A binder for this site on an ArsR-family DNA-binding transcriptional regulator from Rhodobacterales has to cover a chemically mixed surface. Aliphatic side chains on the helices and adjoining strands lie among hydroxyls and charges of both signs, so burying the nonpolar patches also takes water away from groups that then need partners.

Target sequence: MTTRIDTAPEDTETDAVFAALAHTSRRRMLDHVRDTPGITVGALAAKFDTSRITVLNHLSVLTDAGLILSEKDGRTRKLFLNAAPMHAIQRRWIDAYGAYWAEQTLTLKDLAEAAFYSSNKDQTS

Starting nanobody (VHH): QVQLVESGGGVVQTGDSLMLSCTVSGHDFDDYRLGWFRQTPRKQREFVAAITSVLGRTIYGNSVKGRFTVSRDNAKNMVYLRMNSLKPEDTAVYFCAVIFGVGYDFDENDPEYYWGQGTQVTVSS

Structure prediction before any mutation:
């Protein structure tokens, strides 16, 4: 039986997010945009020791991955963090792992409590 | 310092297909948005097609949608424009570009883009 190789649309978008995050400068740009919603491209570029064109190119990558939204205001663009792609990652893996670990912790708690009560019963005899 | 060199232009007949190629120098090709624009002597430069860096999403001008296909080969630092069902109205100088910016409003005259020198496509009746 041939294994079907199929990439769901959300996996393709998720790959884009991880590719965009795989760069130190792009992660720092996201941090600045998070901390200063509406920061302009010029103000953001001033925070880095590289050319404006390099910053613009990184911002293009982040925008194409859906991590940054822009709003045109006259001749400038204001930048905003788009949390939706990161929220989807959080829901898929982090929240699901939390539920999984909560289930395992409850099982261990139940076993520990059963052992404790059995030990106490033995001591009252 | 980035150089773009178009090739593949020529004279063809109505209904023919043609493929343009563009070689882009430098180490950052994989991160670039790339596009094709065209210009006739009596009209302003017109957006033809673009391809994003991260997902390879394609965007087309209305006059070429369904007939033209943009693609990229990151291993060769090349971007392509396959033109099918060519019409005399497609006659123009075609320019390859590295597109900078955070929006999808591809400015045909942006001086911050890296522009190629152009290649002539002529479609005969």
């Amino acid at each position: 039986m041939t294994t079907r190789i199929d990439t769901a649309p959300e996996d393709t978008e998720t790959d884009a997010v991880f590719a965009a995050l795989a760069h130190t400068s792009r992660r720092r740009m996201l941090d600045h945009v998070r901390d200063t919603p509406g920061i302009t491209v010029g103000a953001l570029a001033a925070k880095f020791d590289t050319s404006r064109i390099t910053v613009l190119n990184h911002l293009s990558v982040l925008t194409d991955a859906g991590l940054i939204l822009s709003e045109k205001d006259g001749r400038t663009r204001k930048l905003f963090l788009n949390a939706a792609p990161m929220h989807a990652i959080q829901r898929r893996w982090i929240d699901a792992y939390g539920a999984y670990w909560a289930e395992q912790t409850l099982t261990l708690k139940d076993l520990a409590e059963a052992a404790f009560y059995s030990s106490n019963k033995d001591q009252t005899s | 310092q980035v150089q773009l060199v178009e090739s593949g232009g020529g004279v063809v007949q109505t209904g023919d297909s043609l493929m343009l190629s563009c070689t882009v120098s430098g180490h950052d090709f994989d991160d670039y948005r790339l596009g094709w624009f065209r210009q006739t002597p009596r009209k302003q430069r017109e957006f033809v097609a673009a391809i994003t860096s991260v997902l390879g999403r394609t965007i087309y001008g209305n006059s070429v949608k369904g007939r033209f296909t943009v693609s990229r080969d990151n291993a060769k630092n090349m971007v392509y424009l396959r033109m099918n069902s060519l019409k005399p109205e497609d006659t123009a100088v075609y320019f390859c570009a590295v597109i900078f910016g955070v929006g999808y409003d591809f400015d045909e005259n942006d001086p911050e883009y890296y522009w190629g020198q152009g290649t002539q496509v002529t479609v005969s009746s």

Numbering runs sequentially along each chain and follows no antibody scheme. All structures and binding effects here are computed predictions, not experimental findings.

Trial 1 makes V102A and Y114W in CDR3 of the starting design. Val102 rests against target Leu59, Ser70, Arg77 and Leu79, while Tyr114 only grazes target Ile53. Predicted binding is improved, and the variant becomes the current lead. The Ala102 backbone hydrogen-bonds to target Thr63 and Ser70, Trp114 lies against Ile53, and binder Tyr104 gains contact with Thr63. A smaller side chain may let the loop settle closer, although either substitution could account for the gain.

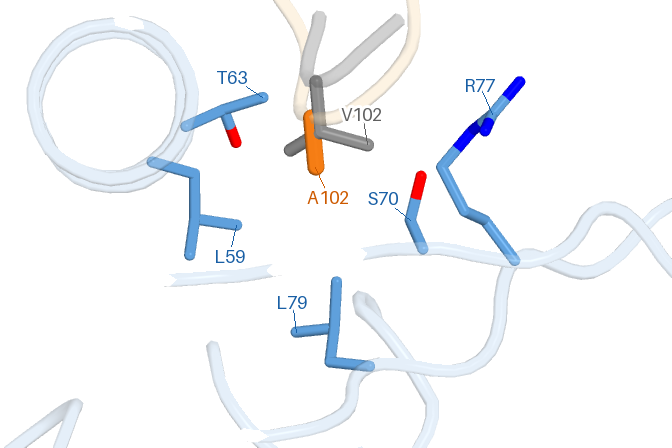
V102A beside target Leu59, Thr63, Ser70, Arg77 and Leu79, with the old side chain gray, the new one orange and the target residues blue. Throughout, dashed lines are the polar contacts of just the one model drawn; the text counts only contacts that most of the models share.

Trial 2 pairs I99D with E112Y in CDR3. Ile99 brushes target Ser60, and Glu112 forms a salt bridge with target Arg52. The variant ranks far worse and is dropped. It cannot be placed reliably on the target, so its contacts are unknown. Removing the ion pair and putting a charge at a hydrophobic position are both plausible costs.

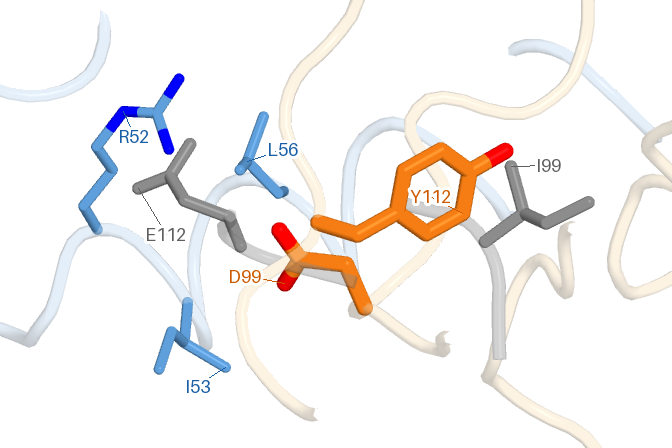
E112Y and I99D, shown with target Arg52, Ile53 and Leu56.

Trial 3 combines R33K in CDR1 with Y104F in CDR3. Arg33 contacts target Ser60 and pairs with target Asp64. Tyr104 leans on target Thr63 and hydrogen-bonds to its backbone and to Asp64. Predicted binding is reduced. Lys33 hardly reaches Ser60 and Phe104 holds no lasting contact, although binder residues 52, 54 and 55 gain hydrogen bonds to Asp64. Conservative as these substitutions look, the guanidinium, the phenolic hydroxyl or both seem to matter.

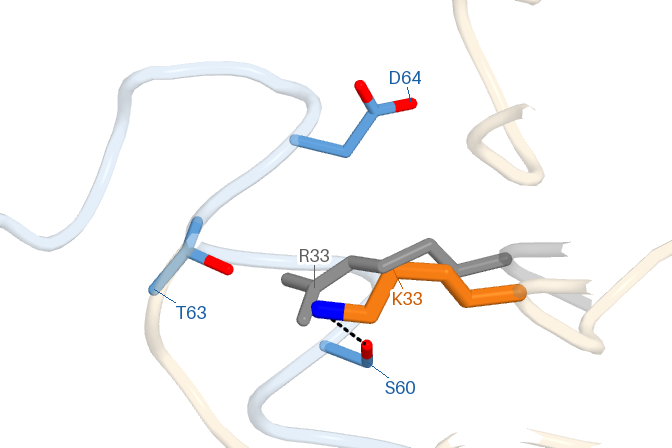
R33K with target Ser60, Thr63 and Asp64.

In trial 4, R33H alone replaces that arginine, the partner of target Ser60 and Asp64. Predicted binding is greatly reduced, and no dependable pose emerges. Histidine is short and mostly neutral, so it probably cannot sustain the salt bridge. Since lysine also loses the bridge, reach and geometry may count alongside charge.

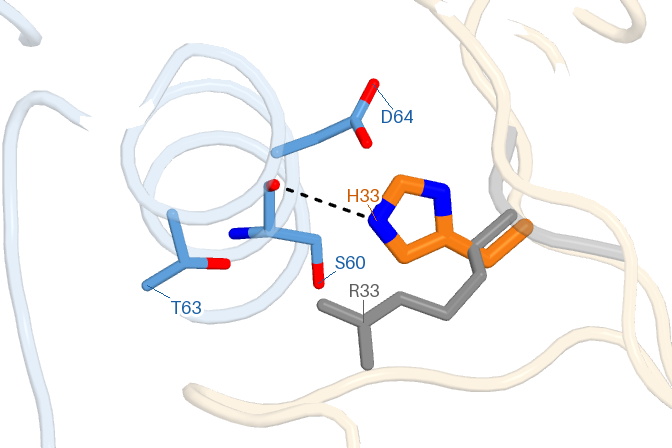
R33H with target Ser60, Thr63 and Asp64.

Trial 5 introduces G103V in CDR3, where the glycine lightly touches target Ser70 and Arg77. It ranks far worse than the current lead. With no trustworthy pose, contacts cannot explain the drop, but a branched side chain may crowd the target strands or forbid a turn that glycine allows.

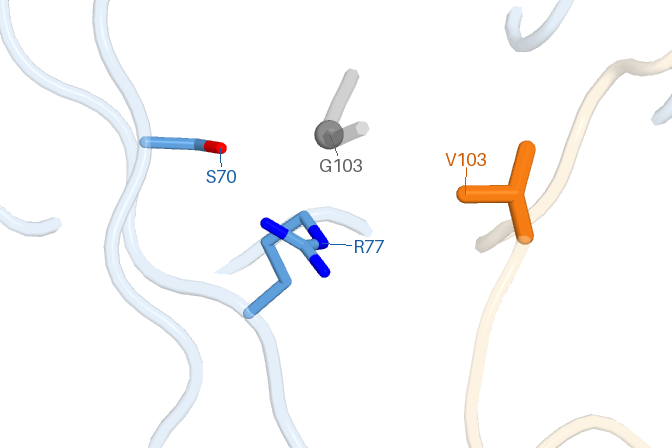
G103V laid onto the earlier design's pose, near target Ser70 and Arg77.

Trial 6 places S53D and L55D in CDR2. Ser53 hydrogen-bonds to target Asp64 through both backbone and side chain, and Leu55 lies along target Thr12, Glu13 and Ala16. The result is a large reduction in predicted binding. The binding mode is unresolved, though repulsion between the new carboxylates and target Asp64 and Glu13 is a reasonable guess.

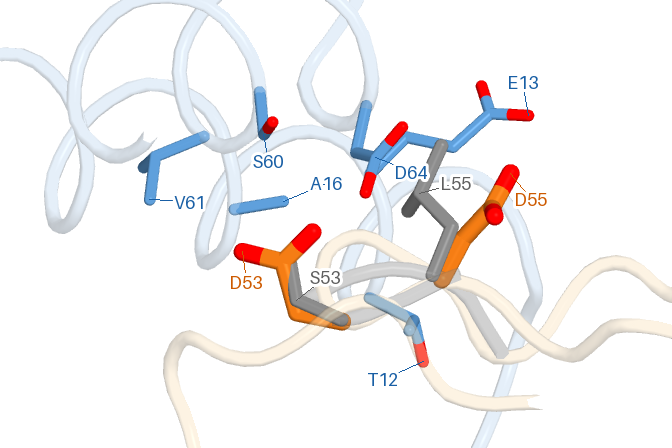
S53D and L55D laid onto the earlier design's pose, with target Thr12, Glu13, Ala16 and Asp64 among the residues drawn.

Trial 7 makes A102L and W114I in CDR3, where the Ala102 backbone bonds to target Thr63 and Ser70 and Trp114 covers target Ile53. The pair ranks worse. Leu102 presses against target Leu59, Ser60, Ser70 and Arg77 without those backbone bonds, and Ile114 finds no stable contact. Binder Gly101 also loses its bond to Ser60, and Tyr104 its packing on Thr63 and its bond to target Asp64. Leucine may prop the loop away, though losing the tryptophan could contribute.

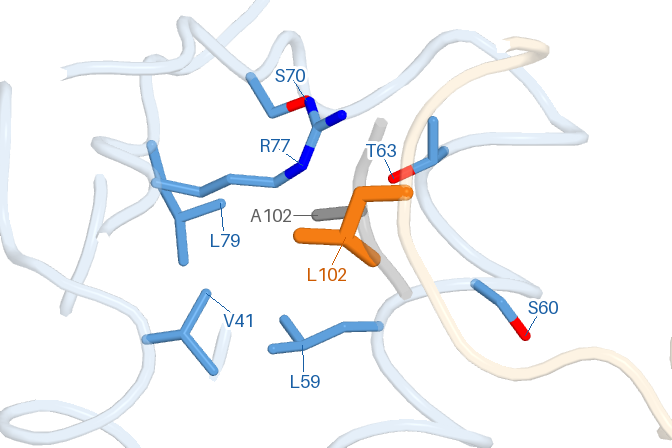
A102L among target residues including Leu59, Ser60, Thr63, Ser70 and Arg77.

Trial 8 joins S53W in CDR2 to D105E in CDR3. Ser53 bonds to target Asp64, while Asp105 forms salt bridges with target Lys72 and Arg77. Predicted binding is reduced. Trp53 makes no persistent contact, and Glu105 keeps only Arg77. Binder Asp107 takes over Lys72 and Glu112 meets target Leu56, but these gains apparently do not repay what is lost.

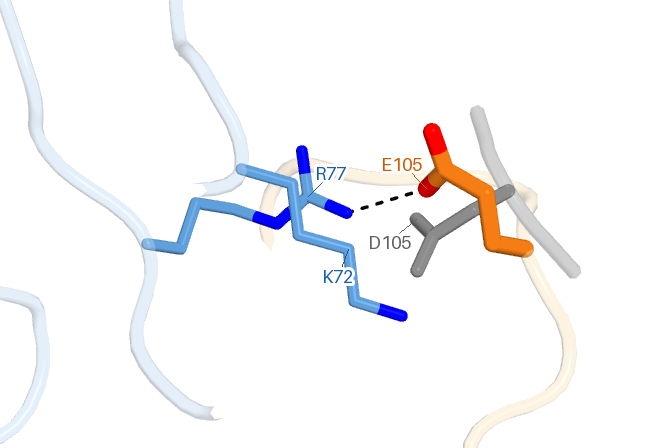
D105E with target Lys72 and Arg77.

Trial 9 is F100P, at a CDR3 phenylalanine that sits on target Ile53, Leu56 and Asn57. It ranks better and is carried forward as the current lead. Proline touches the same residues, and neighboring Gly101 gains a backbone-to-backbone hydrogen bond with Leu56. Farther away, binder Asp31 pairs with target Arg26 and binder Val54 reaches target Ala65. The more compact residue probably lets the nanobody seat more closely.

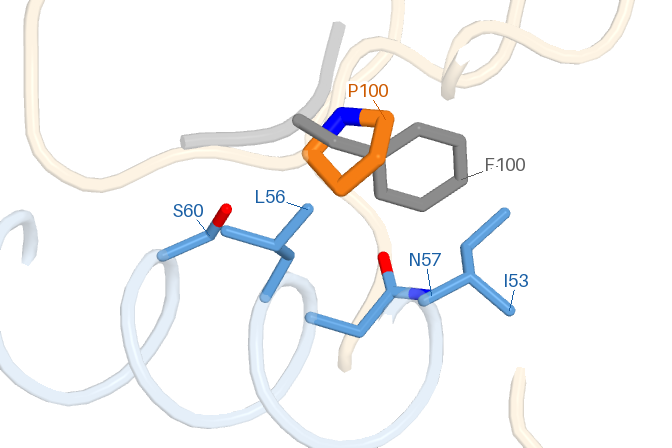
F100P with target Ile53, Leu56, Asn57 and Ser60.

Trial 10 makes L55G in CDR2 and E112D in CDR3. Leu55 contacts target Thr12, Glu13 and Ala16; Glu112 lies against target Arg52 and Leu56, forming a salt bridge with the arginine. Predicted binding is improved, so both substitutions enter the current lead. Gly55 only skims Thr12 and Ala16, Asp112 retains the bridge and the Leu56 contact, and binder Arg57 gains a hydrogen bond to the backbone of target Asp64. Trimming may ease the fit at either position, but the effects cannot be separated.

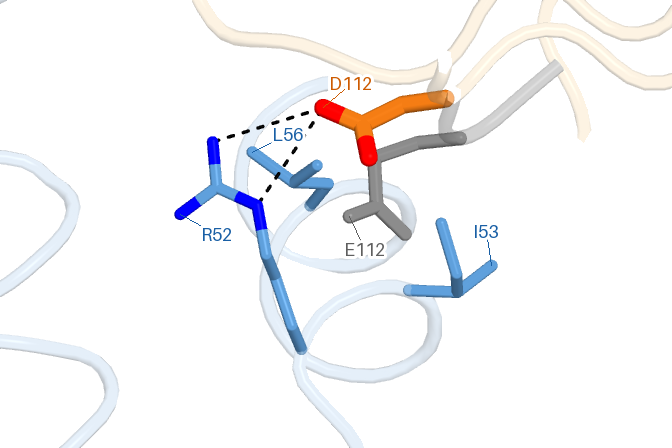
E112D with target Arg52, Ile53 and Leu56.

Trial 11 adds a methyl group to CDR3 through G101A. The glycine backbone bonds to target Ser60 and to the backbone of target Leu56. Predicted binding is essentially unchanged, and the current lead stays. Ala101 keeps only the Ser60 bond, and binder Ala102 loses its bond to target Thr63 while meeting Leu59. New hydrogen bonds to Thr63 from binder Arg33 and Tyr104 may offset the losses.

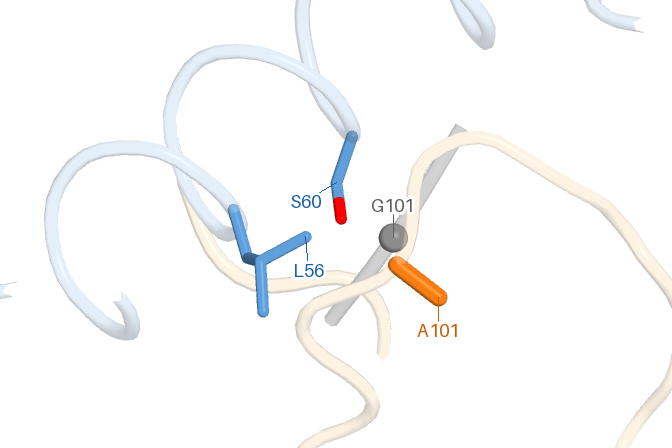
G101A with target Leu56 and Ser60.

Trial 12, P100A, replaces the CDR3 proline resting on target Leu56 and Asn57. The variant ranks about the same and is not adopted. Ala100 holds only Leu56, which suggests that proline's advantage over phenylalanine owes more to small size than to ring rigidity.

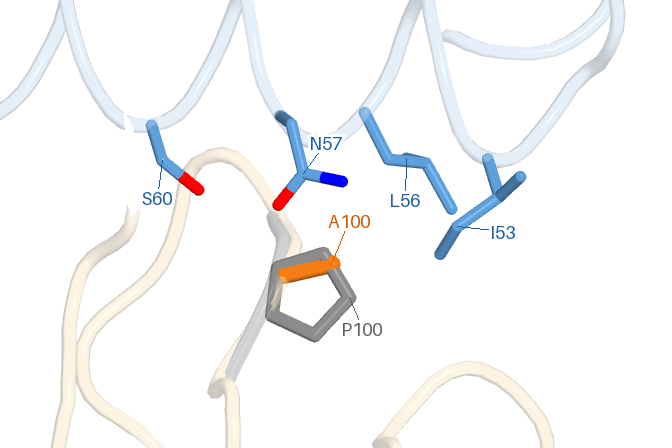
P100A with target Ile53, Leu56, Asn57 and Ser60.

Trial 13 brings D31Y to CDR1 and T52Y to CDR2. Asp31 pairs with target Arg26 and touches Val61, while Thr52 lies against target Asp64. There is little change in predicted binding, and neither is kept. The tyrosines preserve the Val61 and Asp64 contacts, but the Arg26 bridge disappears, as does the bond from binder Ala102 to target Thr63. Binder Arg57 trades its Asp64 bond for a salt bridge with target Glu13, and Tyr104 bonds to the Thr63 and Asp64 backbones. The exchanges seem roughly to cancel.

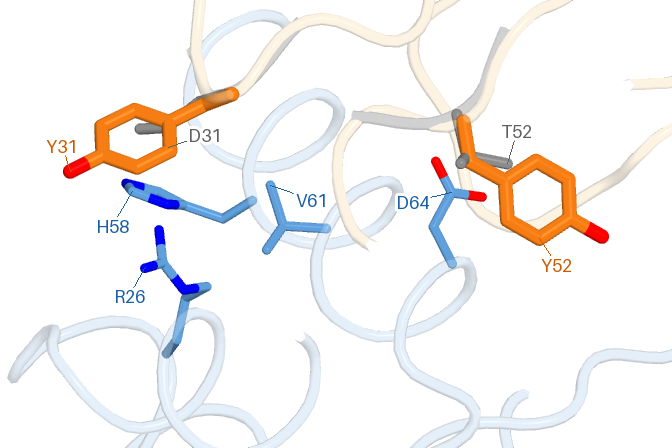
D31Y and T52Y with target Arg26, His58, Val61 and Asp64.

In trial 14, S53R alone alters the CDR2 serine that hydrogen-bonds to target Asp64. It ranks far worse. Arg53 contacts target Val61 but gives up the Asp64 bonds and brings its positive charge near target Arg26. Binder Asp31 loses its bridge to that arginine, and Val54 comes off target Asp64 and Ala65. Bulk and repulsion probably compound the missing hydrogen bonds.

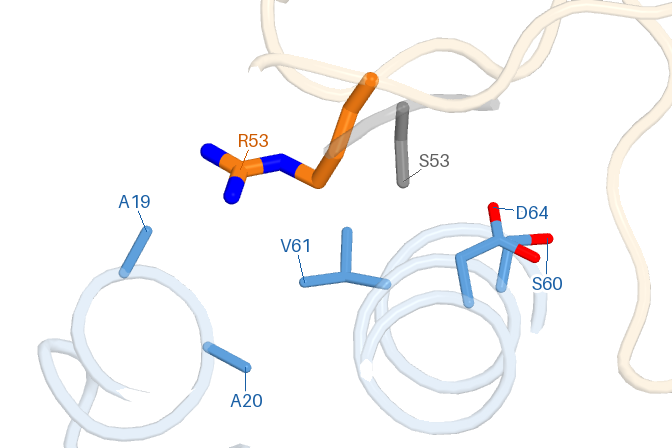
S53R with target Ala19, Ala20, Ser60, Val61 and Asp64.

Trial 15 combines S53N and G55F in CDR2, where Ser53 bonds to target Asp64 and Gly55 sits at the fringe of target Thr12 and Ala16. Predicted binding is sharply reduced. Asn53 makes only glancing contact with target Val61 and Asp64. Phe55 spreads over target Asp15, Ala16 and Ala19, while binder Val54 loses Ala16 and Ala65. Asparagine seems a poor stand-in for serine here, and the ring may displace its neighbor.

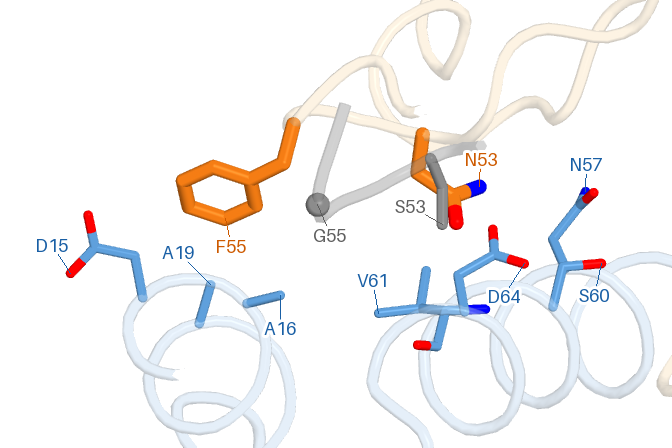
S53N and G55F with target residues including Asp15, Ala16, Ala19, Val61 and Asp64.

Trial 16 is P100N, at the CDR3 contact with target Leu56 and Asn57. The variant ranks worse. Asn100 retains just Leu56, as alanine does, so contacts alone do not explain the difference. Partly burying an amide without a hydrogen-bond partner may be the cost.

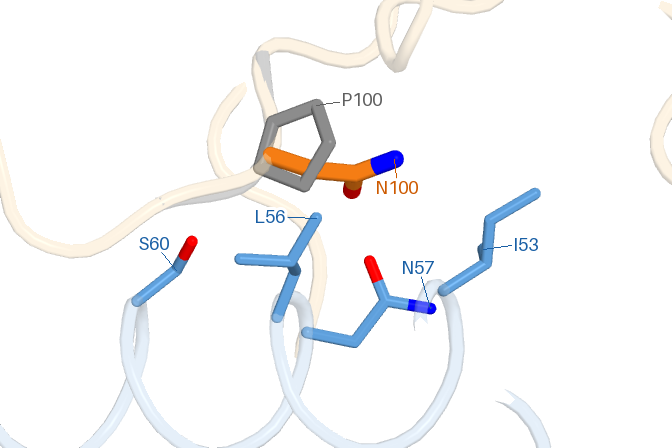
P100N with target Ile53, Leu56, Asn57 and Ser60.

Trial 17 makes Y32V in CDR1 and A102G in CDR3. Tyr32 leans on target Asn57, and the Ala102 backbone bonds to target Thr63 and Ser70. Together they rank far worse. Both new residues make only faint contact, and binder Pro100 also loses Asn57. New bonds from binder Arg33 and Tyr104 to Thr63, and a bridge from Asp107 to target Lys72, do not compensate. Lost aromatic packing, a looser loop or both could be responsible.

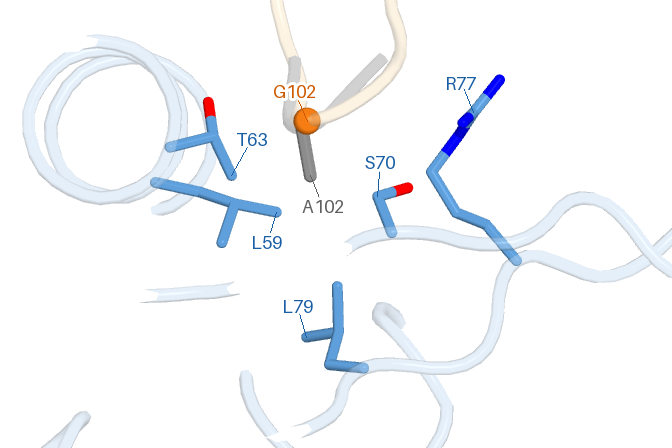
A102G with target Leu59, Thr63, Ser70, Arg77 and Leu79.

Trial 18 couples P100A with Y104K in CDR3. Pro100 touches target Leu56 and Asn57; Tyr104 rests on target Thr63 and bonds to Asp64. Predicted binding is reduced. Ala100 is left with marginal contact, and Lys104 engages Thr63 but not Asp64. Binder Arg33 gains bonds to target Ser60 and Thr63, while Ser53 loses its Asp64 bonds and Asp31 leaves target Val61. Because P100A alone is neutral, Y104K is the likelier cause.

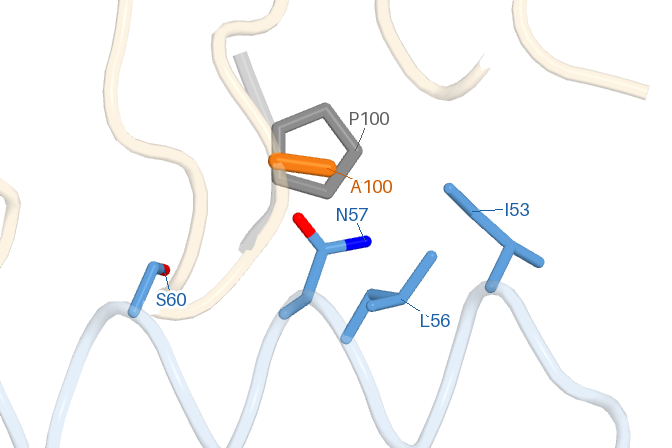
P100A beside target Ile53, Leu56, Asn57 and Ser60.

The best design overall is the lead from trial 10, carrying L55G, F100P, V102A, E112D and Y114W. It ranks far better than the start, and its interface is predicted with confidence.

Final sequence: QVQLVESGGGVVQTGDSLMLSCTVSGHDFDDYRLGWFRQTPRKQREFVAAITSVGGRTIYGNSVKGRFTVSRDNAKNMVYLRMNSLKPEDTAVYFCAVIPGAGYDFDENDPDYWWGQGTQVTVSS

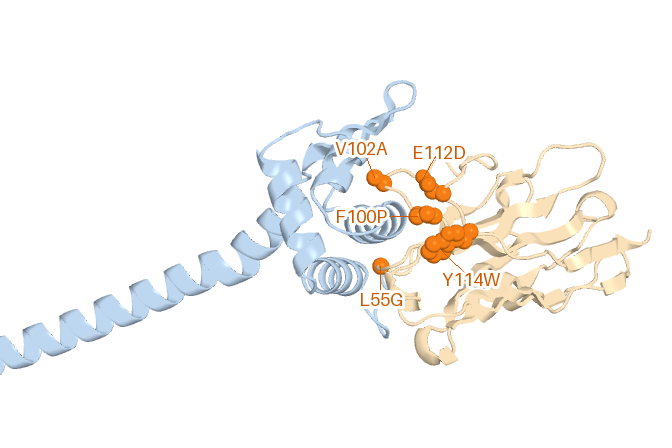
The whole final complex, with the target pale blue, the binder pale orange and the side chains that differ from the start as orange spheres.

The predictions favor a binder that surrounds target Asp64 with well-fitted polar partners: a salt bridge from Arg33 and hydrogen bonds from Ser53 and Tyr104, with Val54 alongside. Every variant that replaces Arg33, Ser53 or Tyr104 ranks worse, although only the first two are changed in isolation. The favored design also has acidic side chains facing the target's basic ones, Asp105 at Lys72 and Arg77 and Asp112 at Arg52, and aromatic cover from Tyr32 on target Asn57 and Trp114 on target Ile53.

In the middle of CDR3, the predictions favor small residues that let the backbone bond to the target: proline or alanine at 100, glycine or alanine at 101, glycine at 103 and, on the evidence of paired substitutions, alanine at 102. Binder positions 31 and 52 tolerate tyrosine together, and 55 can do without a side chain. The changes to avoid, as modelled, are added bulk at 53, 102 or 103, a polar amide at 100, new acidic groups in CDR2 near target Glu13 and Asp64, and positive charge beside target Arg26.